Scientist: The target is a type II toxin-antitoxin system PemK/MazF family toxin from Brevundimonas.

Target sequence: MNRGDIITVAVSGDHGKPRPAVVVQADIVQTGTILVCLMTSDTEKTAPYRLLLQPTPSNGLRKPSLVQADKIYPIALARCGEVIGCLDQTERAMLDLHLLFVLGLGVE

Starting nanobody, numbered sequentially along the chain: EVQLVESGGGLVQAGGSLRLFCAASGFTVSDYLMAWLRQAPGKRREWVALIFPDGQIYYADSVKDRFTISRDNAKNTVSLQMNSLKPEDTAIYFCARLSVSAPTLWGQGTQVTVSS

The predicted pose of the binder on its target:
């Protein structure tokens, strides 16, 4: 798994259903967990901390989805499912700007 | 050299309007996250409006429906139309370029004063 991969994860309180998530942890950081941003197909609730993605062959999404830059979780590697796709260069750059905003980076 | 220059500030009565301009040189505004922020006397600087490279726009709740951010790629400018101004909008307004690969670039700011 590499930064920008879209994977399935099991998260508590979601009836045990696998959810898509984007890996946001740098590839060199290896801690036994992986930092992900959770995704949702509920695209009604846009925000500066949510990136809208359209389905592409490379990202593997079946429908428009939001990457929730405000919902960053450490997931145990054993709870990570299959890689379903990856963000392209443009999608990664846009996610990075949403994370920069959410994390307050570059603004004192 | 990269630079941001704000203009359009001034004194206006409550209920009035102003339009701020931010002229960029040395880079293309549509490639970056561009923002307006403001700082009132004795307060922390707060964000006001954002425009992302893909054109997504967001506003602080305190200015939503009164302020409009826009981008003119031909003139390489970002603007802030401020309508229905309140005394609480009195602040120095800053244009900023945010980037993951370079430090945030700030303008010098332009004063907006709203009298009651």
């Amino acid at each position: 798994m590499n930064r920008g991969d879209i994977i399935t994860v099991a998260v508590s309180g979601d009836h045990g259903k696998p959810r898509p998530a984007v890996v946001v942890q740098a590839d060199i950081v290896q801690t036994g967990t992986i930092l992900v941003c959770l995704m949702t197909s509920d695209t009604e609730k846009t925000a500066p901390y949510r990136l809208l993605l359209q389905p592409t062959p490379s990202n593997g999404l079946r429908k428009p989805s939001l990457v929730q830059a405000d919902k960053i979780y450490p997931i145990a590697l054993a709870r990570c499912g299959e890689v379903i796709g990856c963000l392209d260069q443009t999608e990664r750059a846009m996610l990075d700007l949403h994370l920069l905003f959410v994390l307050g980076l570059g603004v004192e | 050299e990269v630079q941001l220059v704000e203009s359009g500030g001034g004194l206006v009565q409550a209920g009035g309007s102003l339009r701020l301009f931010c002229a960029a040189s040395g880079f293309t505004v549509s490639d970056y996250l561009m923002a307006w922020l403001r700082q009132a006397p004795g307060k922390r600087r707060e964000w006001v409006a954002l425009i992302f490279p893909d054109g997504q726009i967001y506003y602080a709740d305190s200015v939503k429906d009164r302020f409009t951010i826009s981008r003119d790629n031909a003139k390489n400018t970002v603007s802030l139309q401020m309508n229905s101004l309140k005394p609480e909008d009195t602040a120095i307004y800053f244009c900023a370029r945010l980037s993951v690969s370079a430090p945030t670039l700030w303008g010098q700011g332009t004063q907006v004063t709203v009298s009651s």

The structures and outcomes here all reflect how a predictive model sees the interface, and none is a laboratory measurement.

What happens when the nanobody takes Leu50 to Ile, Tyr58 to Ile and Leu98 to Val?

Colleague: That is predicted to weaken binding. Originally, Leu50 meets the target's Phe101, Tyr58 hydrogen-bonds to its Ala47 backbone, and Leu98 touches its Leu100 and Val107. The new side chains all branch near the backbone and may fit less easily, but the variant's placement is uncertain. The starting design remains our template.

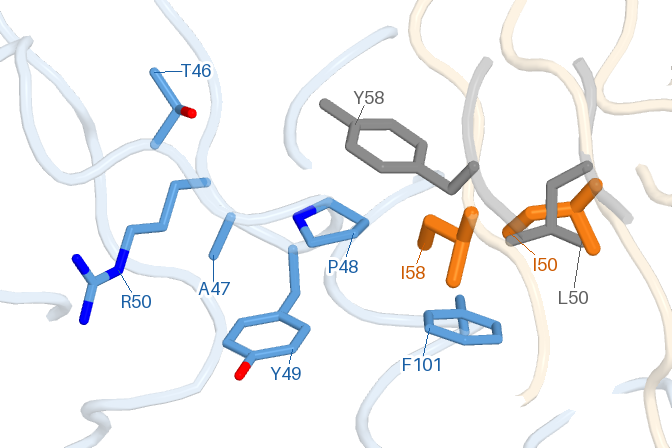
Tyr58 to Ile and Leu50 to Ile near target Ala47, Pro48 and Phe101, with old side chains gray, new ones orange and target residues blue. The close-ups each come from a single predicted structure, whose polar contacts are dashed; the text follows the consensus of the predictions, so the two can differ.

Scientist: What about Asp54 to Gln, Leu98 to Phe and Thr104 to Ile?

Colleague: Together they are computed to be strongly unfavorable, with no reliable docking. In the template, Asp54 lies against target Met94, and Thr104 hydrogen-bonds to the backbone of target Gly106. Isoleucine has no hydroxyl to offer that backbone, which could contribute.

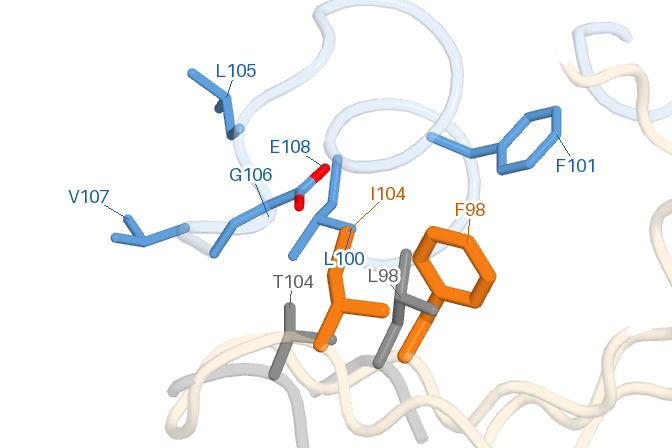
Leu98 to Phe and Thr104 to Ile near target Leu100, Gly106 and Val107.

Scientist: And Leu33 to Ile, Leu50 to Phe and Phe52 to Asn?

Colleague: These are predicted to weaken binding greatly, leaving the arrangement unresolved. The template's Leu33 touches target Leu97, while its Phe52 spans target Pro48, Met94, Leu97 and His98. A small, polar asparagine seems a poor substitute on that largely hydrophobic surface.

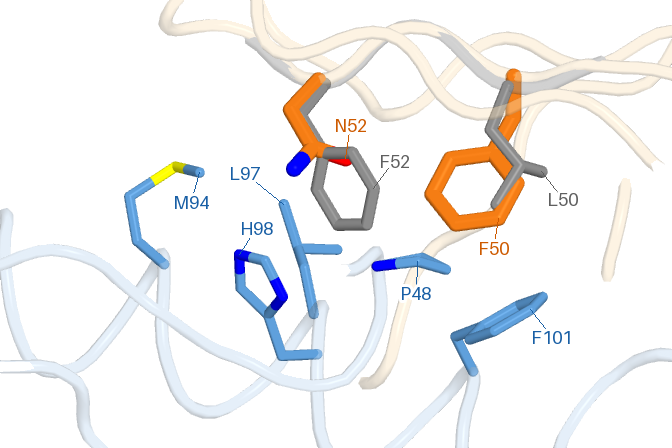
Phe52 to Asn and Leu50 to Phe, overlaid on the template's pose near target Pro48, Leu97 and Phe101.

Scientist: How do Leu50 to Pro, Tyr58 to Leu and Leu98 to Ile fare?

Colleague: They are computed to be favorable, and this variant becomes the template. Pro50 keeps the contact with target Phe101. Leu58 gives up tyrosine's hydrogen bond to target Ala47, but stays on Pro48 and reaches Phe101. Ile98 retains target Val107 and loses Leu100.

Elsewhere in the binder, Phe52 now meets Phe101 too, and framework residue Trp47 gains contact with target Val107 and a hydrogen bond to Glu108. Fuller burial of the Phe101 ring may explain the gain, though no single mutation can take the credit.

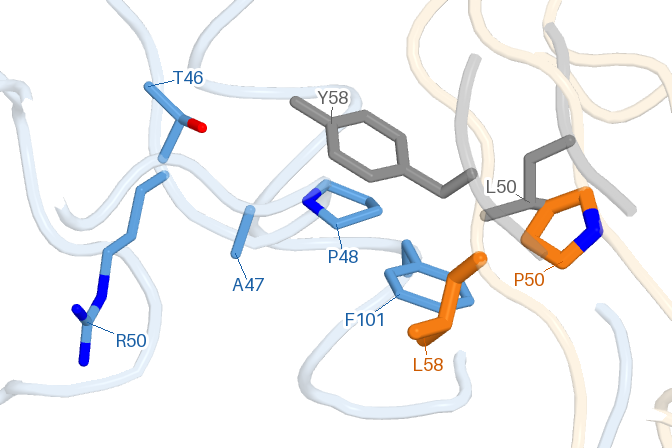
Tyr58 to Leu and Leu50 to Pro near target Ala47, Pro48 and Phe101.

Scientist: From there, what do Gln56 to Trp, Leu58 to Gly and Ile98 to Thr do?

Colleague: Predicted binding weakens sharply, and no dependable pose emerges. The template's Gln56 and Leu58 both touch target Pro48. Glycine removes the side chain that also reaches Phe101, and threonine brings polarity where Ile98 meets target Val107. Lost hydrophobic contact is a plausible cause.

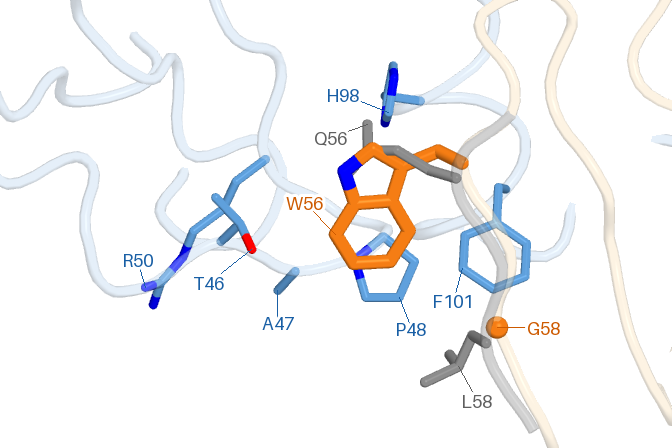
Gln56 to Trp and Leu58 to Gly near target Pro48 and Phe101.

Scientist: Suppose we take Pro53 to Ala, Leu58 to Ile and Thr104 to Asn.

Colleague: The combination is computed to be very unfavorable. Pro53 normally rests against target Met94 and Leu97, and alanine offers less surface. Isoleucine shifts the branch point at 58, while asparagine may not reproduce Thr104's bond to target Gly106. With the binder's position unclear, these remain guesses.

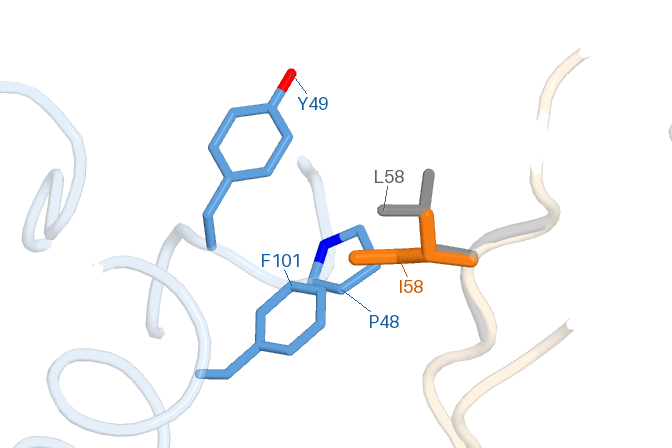
Leu58 to Ile, overlaid on the template's pose beside target Pro48, Tyr49 and Phe101.

Scientist: What comes of Phe52 to Asn, Ile98 to Val and Thr104 to Asn?

Colleague: A large weakening of binding is predicted, without a trustworthy structure. The variant removes the ring lying against target Pro48, Leu97, His98 and Phe101, shortens the side chain at Val107, and alters the hydrogen-bonding partner of Gly106. Any of these could matter.

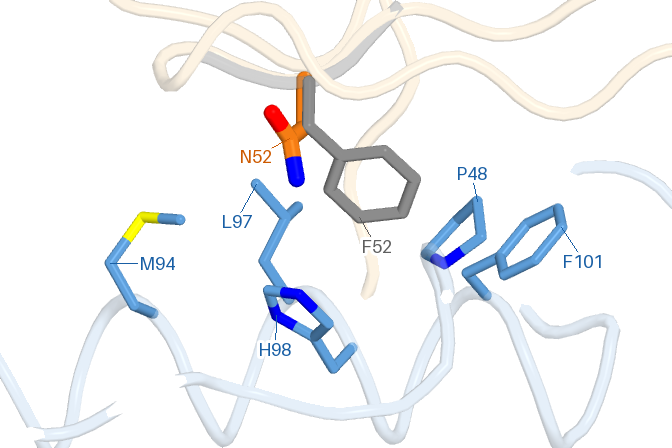
Phe52 to Asn, overlaid on the template's pose among target Pro48, Leu97, His98 and Phe101.

Scientist: How about Leu33 to Pro, Phe52 to Leu and Leu58 to Phe?

Colleague: That set is computed to be highly unfavorable, and its docking is uncertain. Leucine keeps position 52 hydrophobic but lacks a flat aromatic face. Proline could distort CDR1 where Leu33 meets target Leu97, and a ring at 58 might crowd target Pro48 and Phe101.

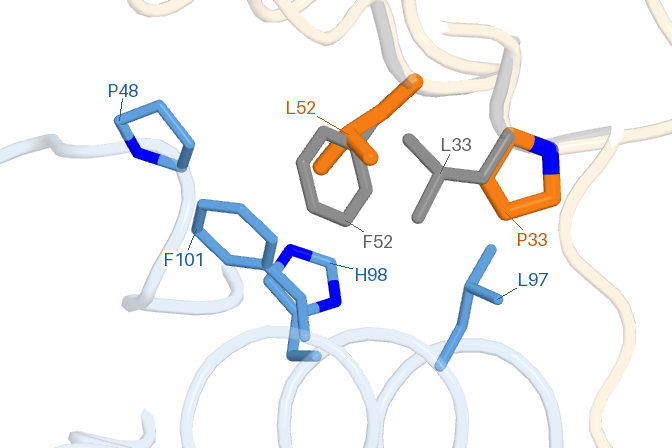
Phe52 to Leu and Leu33 to Pro, overlaid on the template's pose near target Leu97, His98 and Phe101.

Scientist: And Phe52 to Val, Asp54 to Ser and Gln56 to Pro?

Colleague: Binding is predicted to weaken substantially, with no settled pose. All three lie in CDR2, where the template's Asp54 touches target Met94 and its Gln56 touches Pro48. Valine probably cannot span Phe52's patch, and proline may reshape the loop.

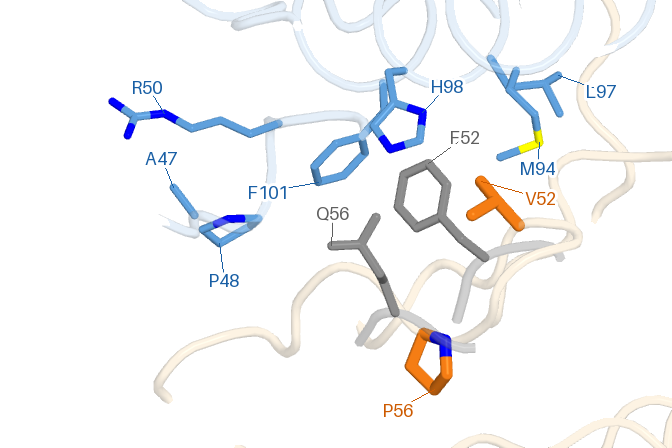
Phe52 to Val and Gln56 to Pro near target Pro48, Leu97, His98 and Phe101.

Scientist: What is the outcome of Ile57 to Pro, Ile98 to Phe and Val100 to Pro?

Colleague: They are predicted to strengthen binding, so all three enter the template. Where Ile98 reached only target Val107, Phe98 also covers Leu100 and Gly106. The binder's Pro100 keeps target Asp96 and Leu97 but releases Leu100. Position 57 only grazes target Pro48, before and after.

The binder's Leu33 also gains target Phe101, its Phe52 trades Leu97 for Tyr49, and its Trp47 loses the bond to Glu108. The broader ring at 98 may fill space while the prolines stiffen their loops. Phe98 also appeared in an unfavorable variant earlier, so its value may depend on its neighbors.

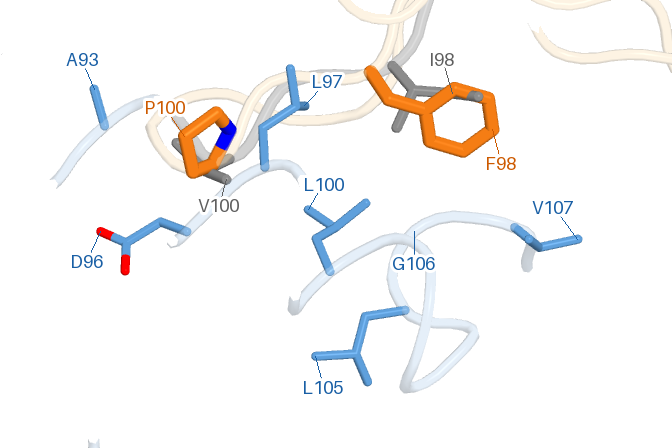
Ile98 to Phe and Val100 to Pro near target Asp96, Leu97, Leu100, Gly106 and Val107.

Scientist: On that template, what about Pro50 to Tyr, Phe52 to Trp and Leu58 to Met?

Colleague: The result is computed to be markedly unfavorable. Tyr50 still meets target Phe101, and Trp52 picks up Leu97, but both Trp52 and Met58 lack their predecessors' contact with target Tyr49. The larger rings may prevent a close fit around Phe101.

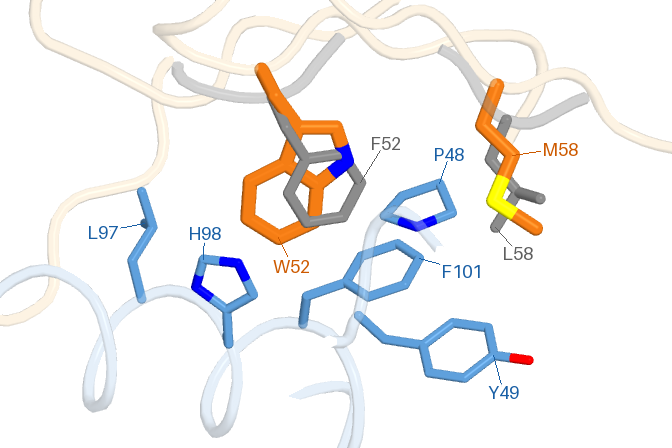
Phe52 to Trp and Leu58 to Met near target Pro48, Tyr49 and Phe101.

Scientist: What follows from Asp31 to Ser, Pro57 to Ile and Phe98 to Tyr?

Colleague: These are predicted to weaken binding considerably. Ser31 loses a faint contact with target Met94, while Ile57 still just brushes Pro48. Tyr98 gains a hydrogen bond to the target's Gly106 backbone but loses Val107. The binder's Leu33 also leaves target Phe101, and its Phe52 leaves Tyr49. The new bond apparently does not make up for the other changes.

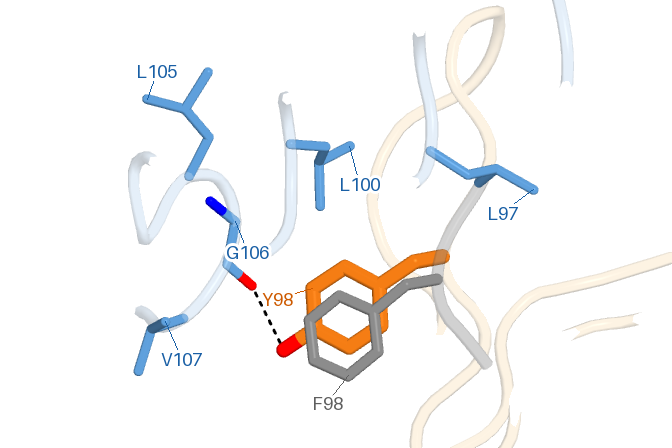
Phe98 to Tyr beside target Leu100, Gly106 and Val107.

Scientist: And Tyr32 to Phe, Leu33 to Ile and Thr104 to Ser?

Colleague: Those are computed to be unfavorable. Position 32 still skims target Leu97, Ile33 keeps Leu97 and Phe101, and Ser104 preserves the bond to the Gly106 backbone. The contacts do not explain the decline.

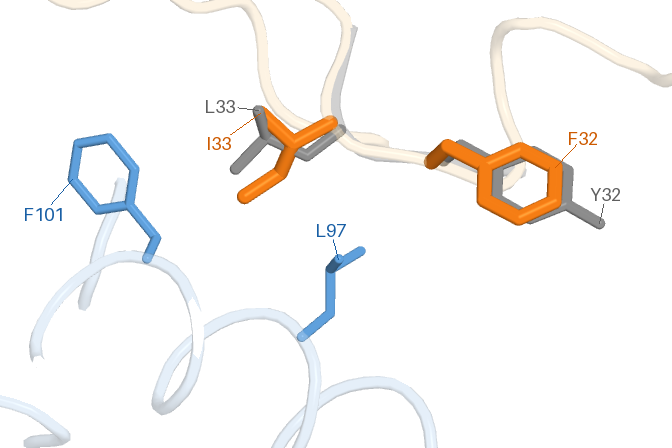
Leu33 to Ile and Tyr32 to Phe near target Leu97 and Phe101.

Scientist: How do Pro50 to Ile, Phe52 to Asn and Gln56 to Met turn out?

Colleague: Predicted binding is much weaker, and the binder cannot be placed reliably. The replaced residues contact target Pro48, Tyr49, His98 and Phe101 between them. Every variant with Asn52 has fared this way, which points to the missing ring, although other mutations always accompany it.

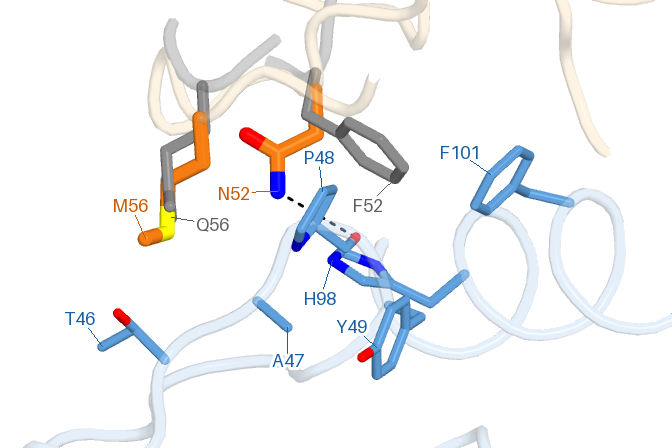
Phe52 to Asn and Gln56 to Met near target Pro48, Tyr49, His98 and Phe101.

Scientist: What about Pro50 to Leu, Leu58 to Tyr and Ala102 to Val?

Colleague: This is computed to be strongly unfavorable. Positions 50 and 58 revert to their starting residues, and 102 makes no lasting target contact either way. Leu50 touches target Pro48 and Phe101, while Tyr58 gains Ala47 but loses Tyr49 and Phe101.

The binder's Phe52 shifts from those same aromatics to target Met94 and Leu97, and its Leu33 loses Phe101. That suggests Pro50 and Leu58 together help the binder close around Phe101.

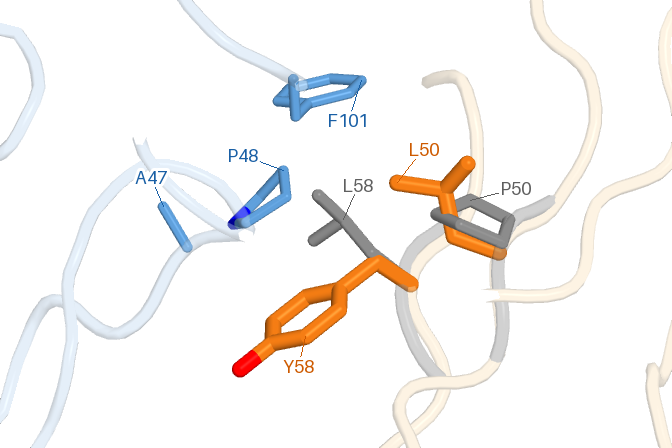
Leu58 to Tyr and Pro50 to Leu near target Ala47, Pro48 and Phe101, with the template overlaid on the variant's pose.

Scientist: What do Gln56 to Leu, Pro57 to Tyr and Phe98 to His give?

Colleague: They are predicted to weaken binding greatly. Positions 56 and 57 keep their contacts with target Pro48. The binder's new His98, like Tyr98, bonds to the target's Gly106 backbone and loses Val107, and this time Thr104's bond to Gly106 disappears.

Despite new contacts with target Ala93 and Glu108, the binder's Leu33 and Phe52 again lose Phe101 and Tyr49, respectively. A polar ring may suit this site poorly, but both variants also remove Pro57.

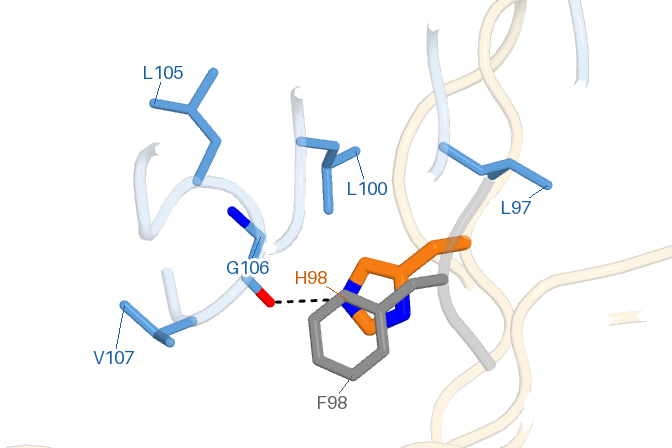
Phe98 to His beside target Leu100, Gly106 and Val107.

Scientist: And Pro50 to Leu, Gln56 to Ile and Leu58 to Ile?

Colleague: The computed effect is very unfavorable. Leu50 keeps target Phe101, but Ile56 only skirts Pro48 and Ile58 loses Tyr49. The binder's Phe52 leaves target Pro48 and Tyr49 for Leu97, its Asp54 gains Met94, and its Leu33 loses Phe101. CDR2 seems to slip away from the target's Pro48 loop.

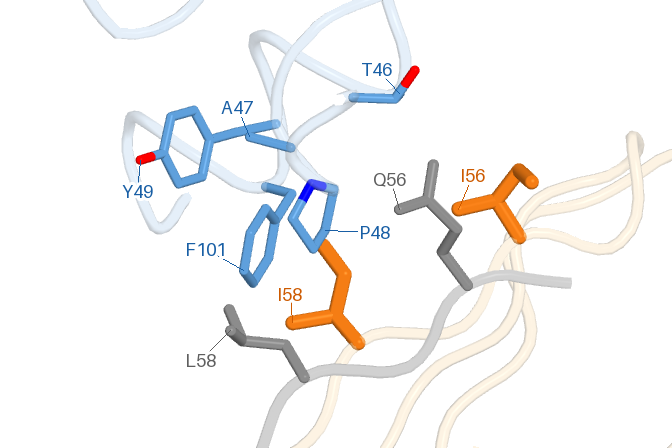
Leu58 to Ile and Gln56 to Ile near target Pro48, Tyr49 and Phe101.

Scientist: Which design comes out best overall?

Colleague: The template carrying Leu50 to Pro, Ile57 to Pro, Tyr58 to Leu, Leu98 to Phe and Val100 to Pro. It is predicted to bind far more strongly than the starting design, with moderate confidence in the modelled interface.

Final sequence: EVQLVESGGGLVQAGGSLRLFCAASGFTVSDYLMAWLRQAPGKRREWVAPIFPDGQPLYADSVKDRFTISRDNAKNTVSLQMNSLKPEDTAIYFCARFSPSAPTLWGQGTQVTVSS

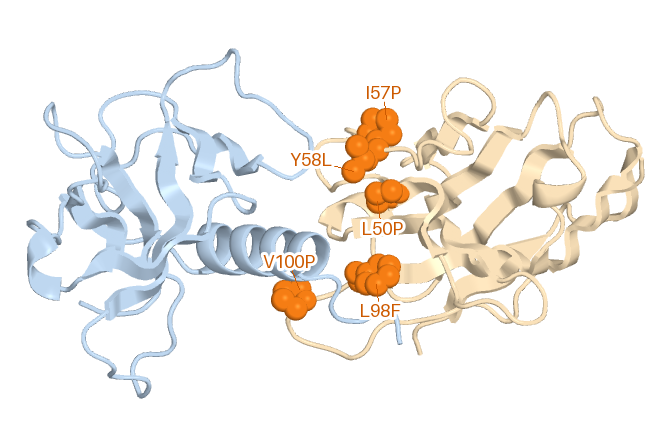
The final complex, with the target pale blue, the binder pale orange and side chains that differ from the start as orange spheres.

Scientist: So what does this target want from a binder?

Colleague: The predictions favor a close hydrophobic fit around the target's helical Phe101, supplied by the binder's Leu33, Trp47, Pro50, Phe52 and Leu58. A compact residue at 50, a phenyl ring at 52 and leucine at 58 work together, with the latter two also reaching target Pro48 and Tyr49. Along that helix, binder Pro53 covers Met94 and Leu97, and binder Pro100 meets Asp96 and Leu97.

At target Leu100, Gly106 and Val107, the predictions favor a nonpolar ring at binder position 98, with Trp106 against Val107 and Thr104 hydrogen-bonding to the Gly106 backbone.

They disfavor variants that replace Phe52, put bulk at 50 or isoleucine at 58, or trade hydrophobic contact at 98 for a hydrogen bond. Since the mutations always come in groups, these preferences are best supported in combination.